# Reading a Greasy Strand Face: A Small Binder on a Glyoxalase-Family Protein

The target is a glyoxalase/bleomycin resistance/dioxygenase family protein from *Rhodovarius*. The site poses a mixed chemical problem. Its strands offer methionine, phenylalanine and valine side chains that favor greasy partners, but polar and charged groups sit among them. Beside them runs a loop rich in proline and glycine, with few side chains to grip and a backbone that can still hydrogen bond. A binder has to cover the greasy surface without leaving the polar groups unsatisfied.

Target sequence: MIGSHITFLYAENPAPCWDFYEGVLGLALARDQGRVRIYAMPGGGYLGVCQARAPRLAPMERQEGSVMLTLVVDDVPAWHARLAAHGPSPVMLSEAFRIEHFFLQDPAGHVVEVQRFLEPLP

Starting design, a 67-residue minibinder: GLSKKEKQEEIKRYFEELEKLAEKYGGDLDNPEFQKERDKIYERFEKFLKENGLSEKYLKYMKLMLR

A model of the two together, with the target as the first chain:
């Protein structure tokens, strides 16, 4: 049985992201391994932020057409207001996808979607 | 030029324009006519961003909105 999951993000300088995920988003620090911090997601699973060891493509280029980090929240407009300093996209309601959402970048440039479902996932 | 608030309002209008276009085509994003109209919106939005000193990241967000 698969018991959980971790998604790892990489940054050459991870400290601003550590401050963002811990301080701005308020995620609980589950483990600090020096060059890696791992956060517990309230709904299960984990998000890790690692110092990158080698040159990598810019985070937005790595994610385009491939991977999306989506944070599921109850109150999308409230989070949009809280994250205003981070230059988020407009809050949009999509009837086609049955979601309300917006996008922003973390301090390392990773694209983050903040979203709720109009019909919650089971 | 435009105020910060006016810029944010105009960004949202471009996002709304794209979403209304997708609804017009029933979500058929592979339709060539949708794609032609979509690209005109992208071109106008990119020009708006440049002329107003706004980040090109908003165009990338717009493209992500269509999944």
């Amino acid at each position: 049985m698969i018991g959980s999951h971790i998604t790892f993000l990489y940054a050459e300088n991870p400290a601003p992201c550590w401050d963002f995920y811990e301080g701005v988003l308020g995620l609980a620090l589950a483990r600090d391994q020096g060059r890696v911090r791992i956060y517990a997601m309230p709904g299960g699973g984990y998000l890790g932020v690692c110092q990158a060891r080698a040159p990598r493509l810019a985070p937005m280029e790595r994610q385009e057409g491939s991977v999306m980090l989506t944070l599921v929240v109850d109150d999308v407009p409230a989070w949009h207001a809280r994250l205003a300093a981070h230059g988020p996209s407009p809050v949009m309601l999509s009837e086609a996808f049955r979601i309300e959402h917006f996008f922003l970048q973390d301090p390392a440039g990773h694209v983050v979607e903040v979203q709720r479902f109009l019909e919650p996932l089971p | 030029g435009l105020s910060k608030k006016e810029k944010q309002e105009e960004i949202k209008r471009y996002f709304e324009e794209l979403e209304k276009l997708a609804e017009k085509y029933g979500g058929d994003l592979d339709n060539p006519e949708f794609q032609k109209e979509r690209d005109k919106i992208y071109e106008r939005f990119e020009k708006f961003l440049k002329e107003n000193g706004l980040s090109e990241k908003y165009l990338k967000y717009m493209k992500l909105m269509l999944r």

Everything here is computed, structures and outcomes alike: each change was judged by how a structure prediction model scored the interface with and without it, and nothing was measured.

The binder has three helices. In the starting model, helix 1 laid I11, K12, F15, E16 and E19 along the target's P90, M92 and S94. Helix 3 placed Y58, K60, Y61, L64 and M65 over the target's loop and strands, and R67 reached the target's F97, E113 and Q115 from the tail.

## Helix 3, its tail and the strands

Trial 1 paired K to I at position 12 with R to K at position 67. With both changes, predicted binding came out far weaker than for the best design so far, which at this point was the starting design, so neither was kept. K12 in helix 1 had touched the target's P90 and M92 and hydrogen bonded to the backbone of V91; I12 kept only P90. At the tail, K67 held on to F97 and the salt bridge with E113 but lost the hydrogen bond to Q115. Lost polar contacts probably contributed, though the pair can't be split.

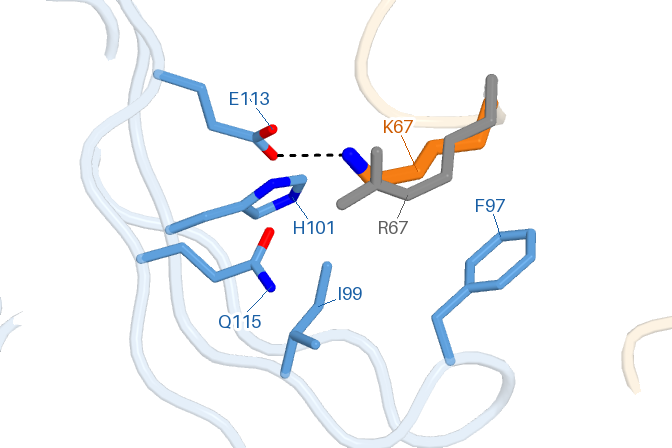
R to K at position 67, near the target's F97, E113 and Q115, with the old side chain in gray, the new one in orange and the target's residues in blue. Each close-up shows one of several predicted models, with close polar atoms joined by dashes; the description keeps to bonds found in a majority of the models.

Trial 2 combined K to E at position 57 with L to M at position 64, both in helix 3. According to the prediction, this variant bound the target far worse than the best design so far, and it was dropped. K57 had sat lightly near the target's H86, G87 and Q105, while L64 had nestled against M68 and F103. The model settled on no trustworthy placement for the variant, so its contacts can't explain the loss. Reversing the charge at 57 is one possible cause, and the altered greasy side chain at 64 is another.

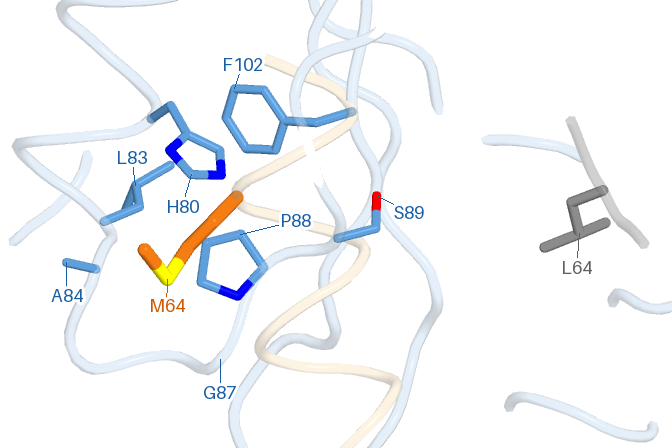
L to M at position 64, laid onto the earlier design's placement, with the target's G87, P88, S89 and F102 among the residues drawn.

Trial 3 brought K to R at position 60 together with Y to L at position 61. Within the binder, this pair greatly decreased its predicted affinity for the target, so the starting design stayed in place. Y61 had covered the target's S89, F103, L104 and Q105 and hydrogen bonded to the backbone of Q105. L61 still met S89 and F103, and added M60 and V111, but that hydrogen bond was gone. R60 also gave up the salt bridge K60 had made with the target's E64. Losing the aromatic ring may have hurt, but this trial alone can't separate the two changes.

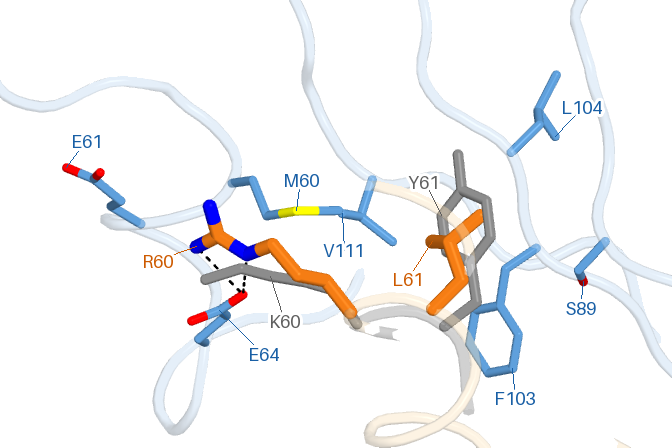
Y to L at position 61 and K to R at position 60, beside the target's M60, E64, S89, F103 and V111.

## Helix 1 over the proline loop and M92

Trial 4 made a single change, F to Q at position 15. With it, binding was predicted to be far weaker than for the best design so far, and F15 was retained. F15 sits in the middle of helix 1, where its ring pressed against the target's S89, P90 and M92. Q15 stayed near the same three residues but made only faint contact. A likely reason is that a polar side chain is a poor substitute for a greasy ring against proline and methionine.

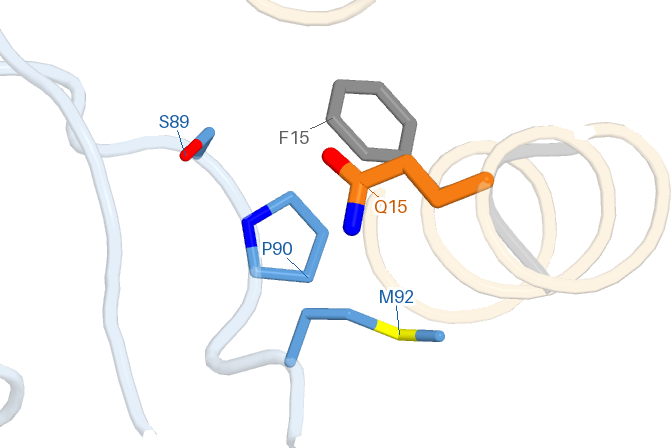
F to Q at position 15, facing the target's S89, P90 and M92.

Trial 5 joined E to K at position 16 with K to R at position 60. According to the prediction, the variant bound the target about as well as the best design so far, and it was not adopted. E16 had rested on the target's M92, where K16 made only slight contact. R60 lost both M60 and the salt bridge with the target's E64, keeping a light touch on Q105. These contacts may matter little, or the two changes may offset each other.

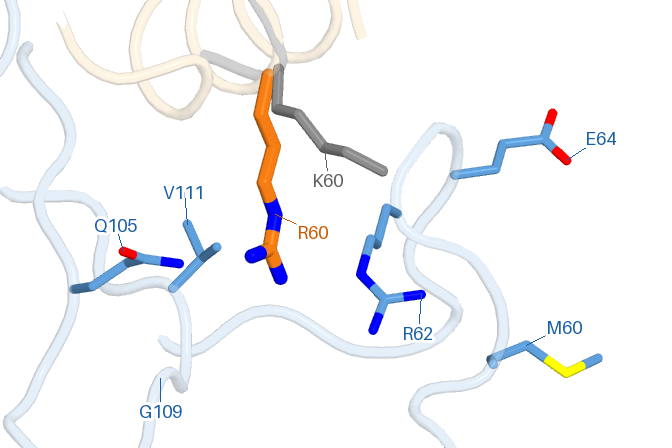
K to R at position 60, near the target's M60, E64, Q105 and V111.

Trial 6 kept K to R at position 60 but paired it with K to E at position 57. Within the binder, the two changes greatly decreased its predicted affinity for the target, and neither was carried forward. Again the model offered no placement to rely on, so there are no new contacts to read. Because the same change at 60 had been tolerated in trial 5, suspicion falls on the acid at 57, though no trial tested it alone.

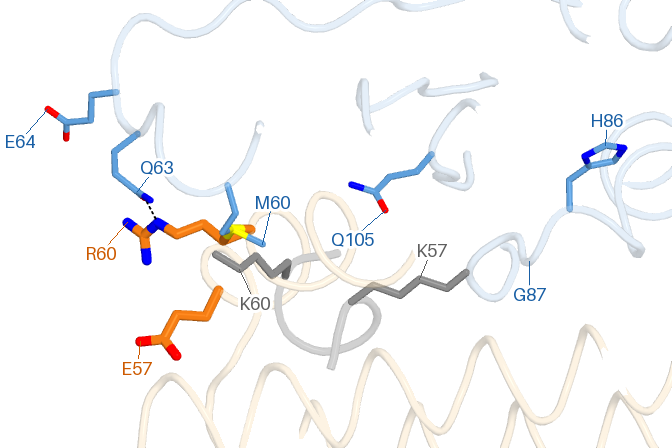
K to R at position 60 and K to E at position 57, around the target's M60, E64, H86, G87 and Q105.

## The loop after helix 1, and position 61

Trial 7 combined G to Y at position 27 with Y to F at position 61. With these changes, binding was predicted to be stronger than for the best design so far, so both were carried forward. Y27, in the loop after helix 1, found the target's A96, where G27 had made no steady contact. F61 lost the hydrogen bond to the backbone of Q105 but kept its greasy contacts and added V111. Nearby, K57 now hydrogen bonded to the backbones of H86 and G87. The added aromatic contact at 27 may have helped, but the gain belongs to the pair.

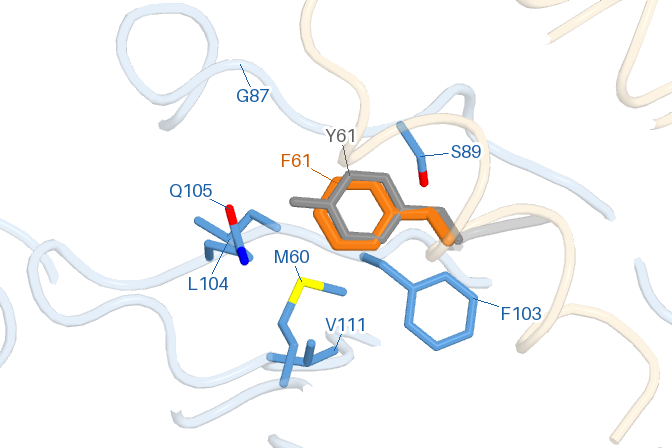
Y to F at position 61, against the target's S89, F103, L104, Q105 and V111.

Trial 8 changed E to D at position 19 and K to F at position 60. According to the prediction, this variant bound the target no differently from the best design so far, which stayed as it was. E19, near the end of helix 1's contact face, had lain on the target's M92; the shorter D19 only grazed M92 and L93. F60 kept M60 and gained the target's Q63 and V111, while K57 lost its bond to the backbone of H86 and L64 lost M68. Gains and losses may have balanced.

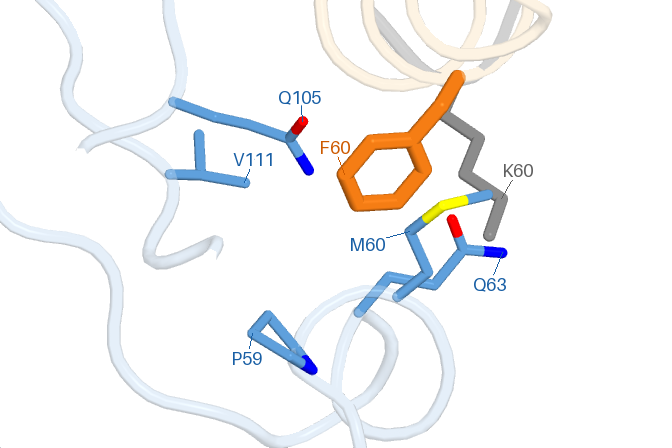
K to F at position 60, close to the target's M60, Q63, Q105 and V111.

Trial 9 tested F to V at position 61 by itself. Within the binder, this change greatly decreased its predicted affinity for the target, so F61 stayed. F61 had spanned the target's S89, F103, L104, Q105 and V111. With V61 the model found no dependable placement. Valine is greasy too, so the likely shortfall is its smaller size and missing ring.

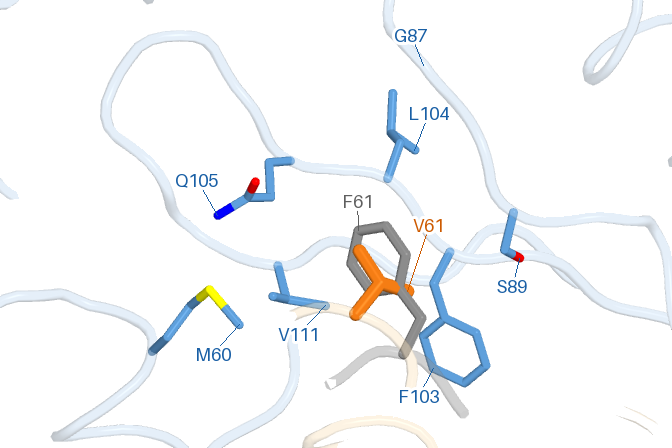
F to V at position 61, with the target's S89, F103, L104, Q105 and V111.

## Helix 2 and position 19

Trial 10 swapped E to Q at position 37, in helix 2. With this change, predicted binding came out about equal to that of the best design so far, and it was left out. Neither side chain touched the target steadily, which fits the small effect. L64 lost its contact with the target's V111, with no clear cost.

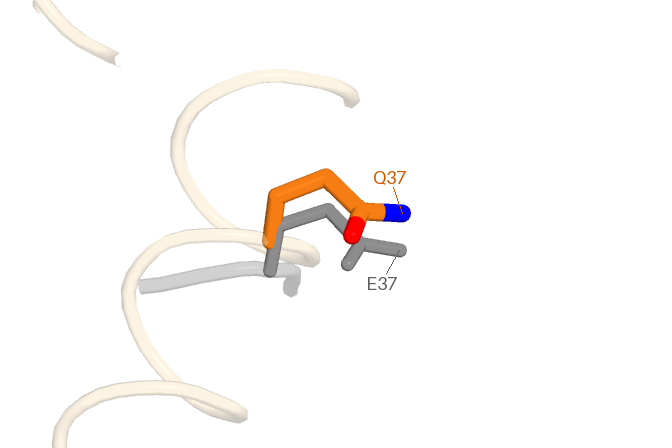
E to Q at position 37, with no target residue close enough to draw.

Trial 11 returned to position 19, this time with E to N. According to the prediction, the variant bound the target far worse than the best design so far, and E19 was kept. E19 had touched the target's M92; N19 touched nothing steadily. The binder also shifted on the target, and K57 lost its bond to the backbone of H86. The short side chain may play a part, but equally short D19 was tolerated alongside F60, so the contacts don't fully explain the size of the loss.

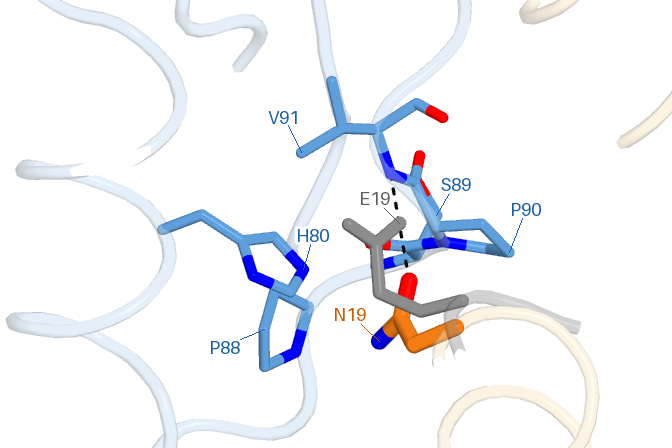
E to N at position 19, with the old binder laid onto the new placement and the target's P88, S89, P90 and V91 among the residues drawn.

Trial 12 paired F to A at position 15 with M to R at position 65. Within the binder, the two changes greatly decreased its predicted affinity for the target, so both were rejected. A15 kept M92 but lost S89 and P90. R65 stayed on M92 and gained a hydrogen bond to the target's H101. Elsewhere, K12 lost the backbone of V91, E16 lost M92 and K57 lost the backbone of H86, while Q8 gained P90. Shrinking F15 is a plausible cause, given the loss in trial 4, but R65 can't be cleared.

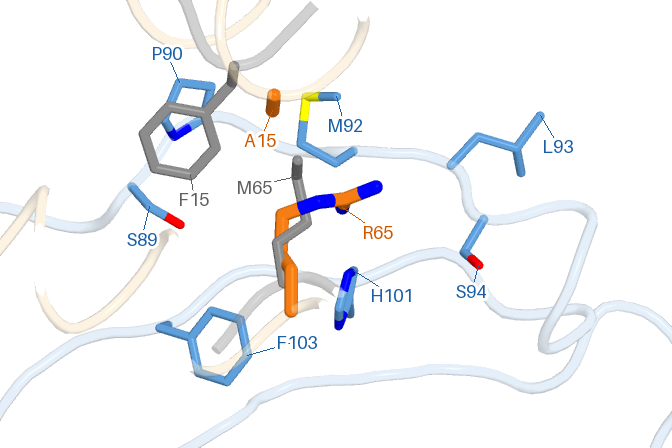
M to R at position 65 and F to A at position 15, around the target's S89, P90, M92, H101 and F103.

Trial 13 made one change, E to Q at position 19. With it, binding was predicted to be stronger than for the best design so far, and Q19 was carried forward. Like E19, Q19 lay on the target's M92, but it also hydrogen bonded to the backbone of L93. Y27 gained the target's F97 as well. Glutamine is probably long enough to keep M92 while its uncharged amide suits the backbone; asparagine is also uncharged, but shorter.

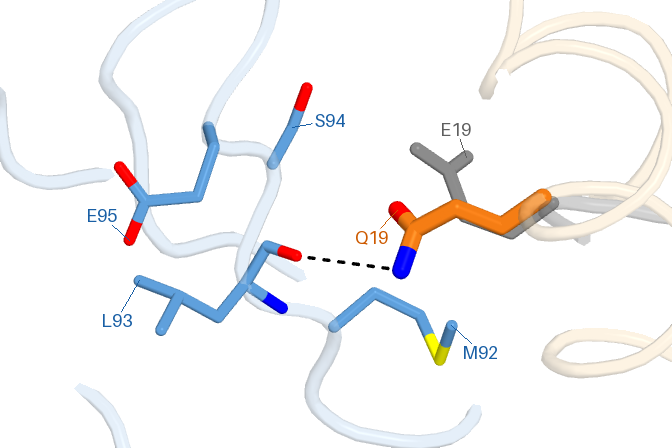
E to Q at position 19, beside the target's M92, L93 and S94.

## Position 65 and the outer faces

Trial 14 put E back in place of Q at position 19 and added M to Q at position 65. According to the prediction, this variant bound the target worse than the best design so far, so Q19 and M65 both stayed. E19 lost the bond to the backbone of L93 and only brushed M92, L93 and S94. Q65 still lay on M92, and Y27 lost F97. The missing backbone bond is a likely contributor, though two changes were made.

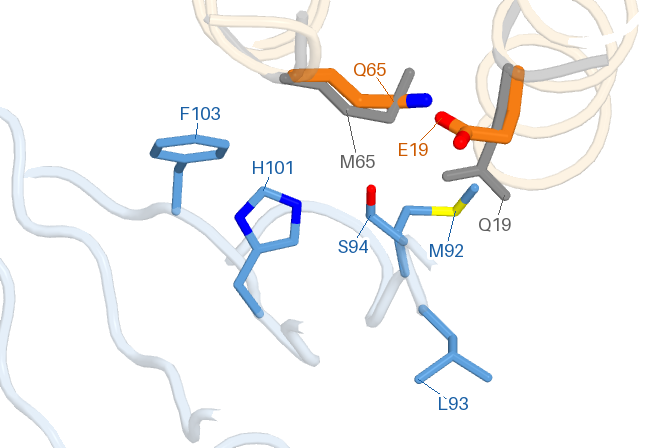
Q to E at position 19 and M to Q at position 65, near the target's M92, L93, S94, H101 and F103.

Trial 15 replaced E with S at position 56, in helix 3. Within the binder, this change did not noticeably alter its predicted affinity for the target, and it was not taken up. Neither side chain had a steady contact with the target, which is consistent with the result.

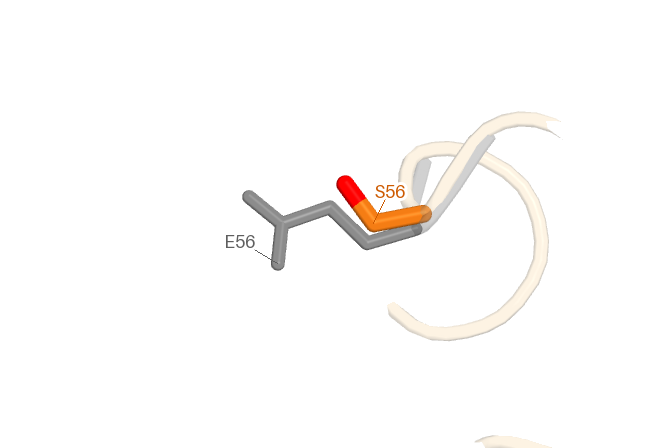
E to S at position 56, with no target residue close enough to draw.

Trial 16 changed Y to F at position 25 and M to Q at position 65. With both, predicted binding came out about equal to that of the best design so far, which was retained. Position 25, in helix 1, had no steady target contact either way. Q65 made only light contact with the target's M92, F97, H101 and F103. The swap at 65 therefore looks tolerable, which points to E19 as the likelier source of the loss in trial 14.

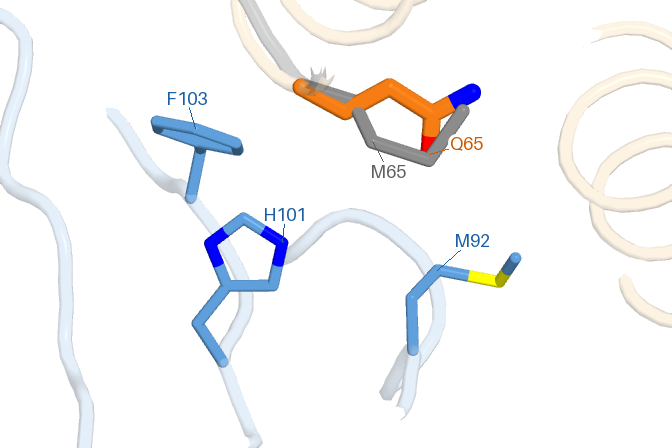
M to Q at position 65, facing the target's M92, H101 and F103.

Trial 17 repeated Y to F at position 25 and added Q to I at position 35, in helix 2. According to the prediction, the variant bound the target no differently from the best design so far, and neither change was kept. Neither position met the target steadily before or after, in line with the flat result.

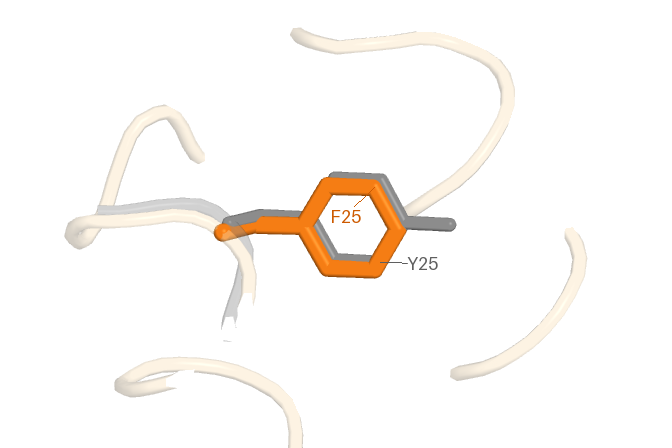
Y to F at position 25, with no target residue close enough to draw.

The best design overall was therefore the one from trial 13. It carries Y27, F61 and Q19, and its predicted binding is far stronger than that of the starting design.

Final design: GLSKKEKQEEIKRYFEELQKLAEKYGYDLDNPEFQKERDKIYERFEKFLKENGLSEKYLKFMKLMLR

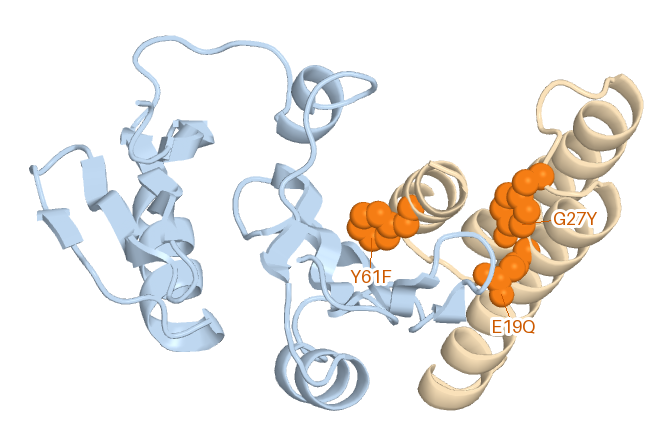
The whole final complex, with the target in pale blue, the binder in pale orange and the side chains that differ from the start as orange spheres.

## What this target wants from a binder

The predictions favor a large aromatic side chain at two places. Position 15 should cover the target's S89, P90 and M92; glutamine failed there alone, and alanine failed alongside another change. Position 61 should fill the space by S89, F103, L104 and V111. Phenylalanine served well there in the best design, valine alone cost a great deal, and leucine did badly in a pair.

Position 19 favors a side chain that is long, polar and uncharged. Glutamine can lie on M92 and bond to the backbone of L93. Glutamate was weaker, asparagine much weaker, and aspartate was tested only with another change. An aromatic residue at 27 is promising for reaching A96 and F97, although it arrived together with F61.

Lysine is the safer choice at 57, by the backbones of H86 and G87, since glutamate appeared in two badly weakened pairs. Keeping K12, L64 and R67 is also prudent, but their replacements were never tested alone. Positions 16, 60 and 65 look more forgiving: K16, R60, F60 and Q65 each appeared in a variant predicted to bind about as well as its reference. Changes at 25, 35, 37 and 56, away from the target, did little. The predictions thus favor keeping the large rings, matching the exposed backbone with well-sized polar side chains, and avoiding small or polar replacements where the rings sit.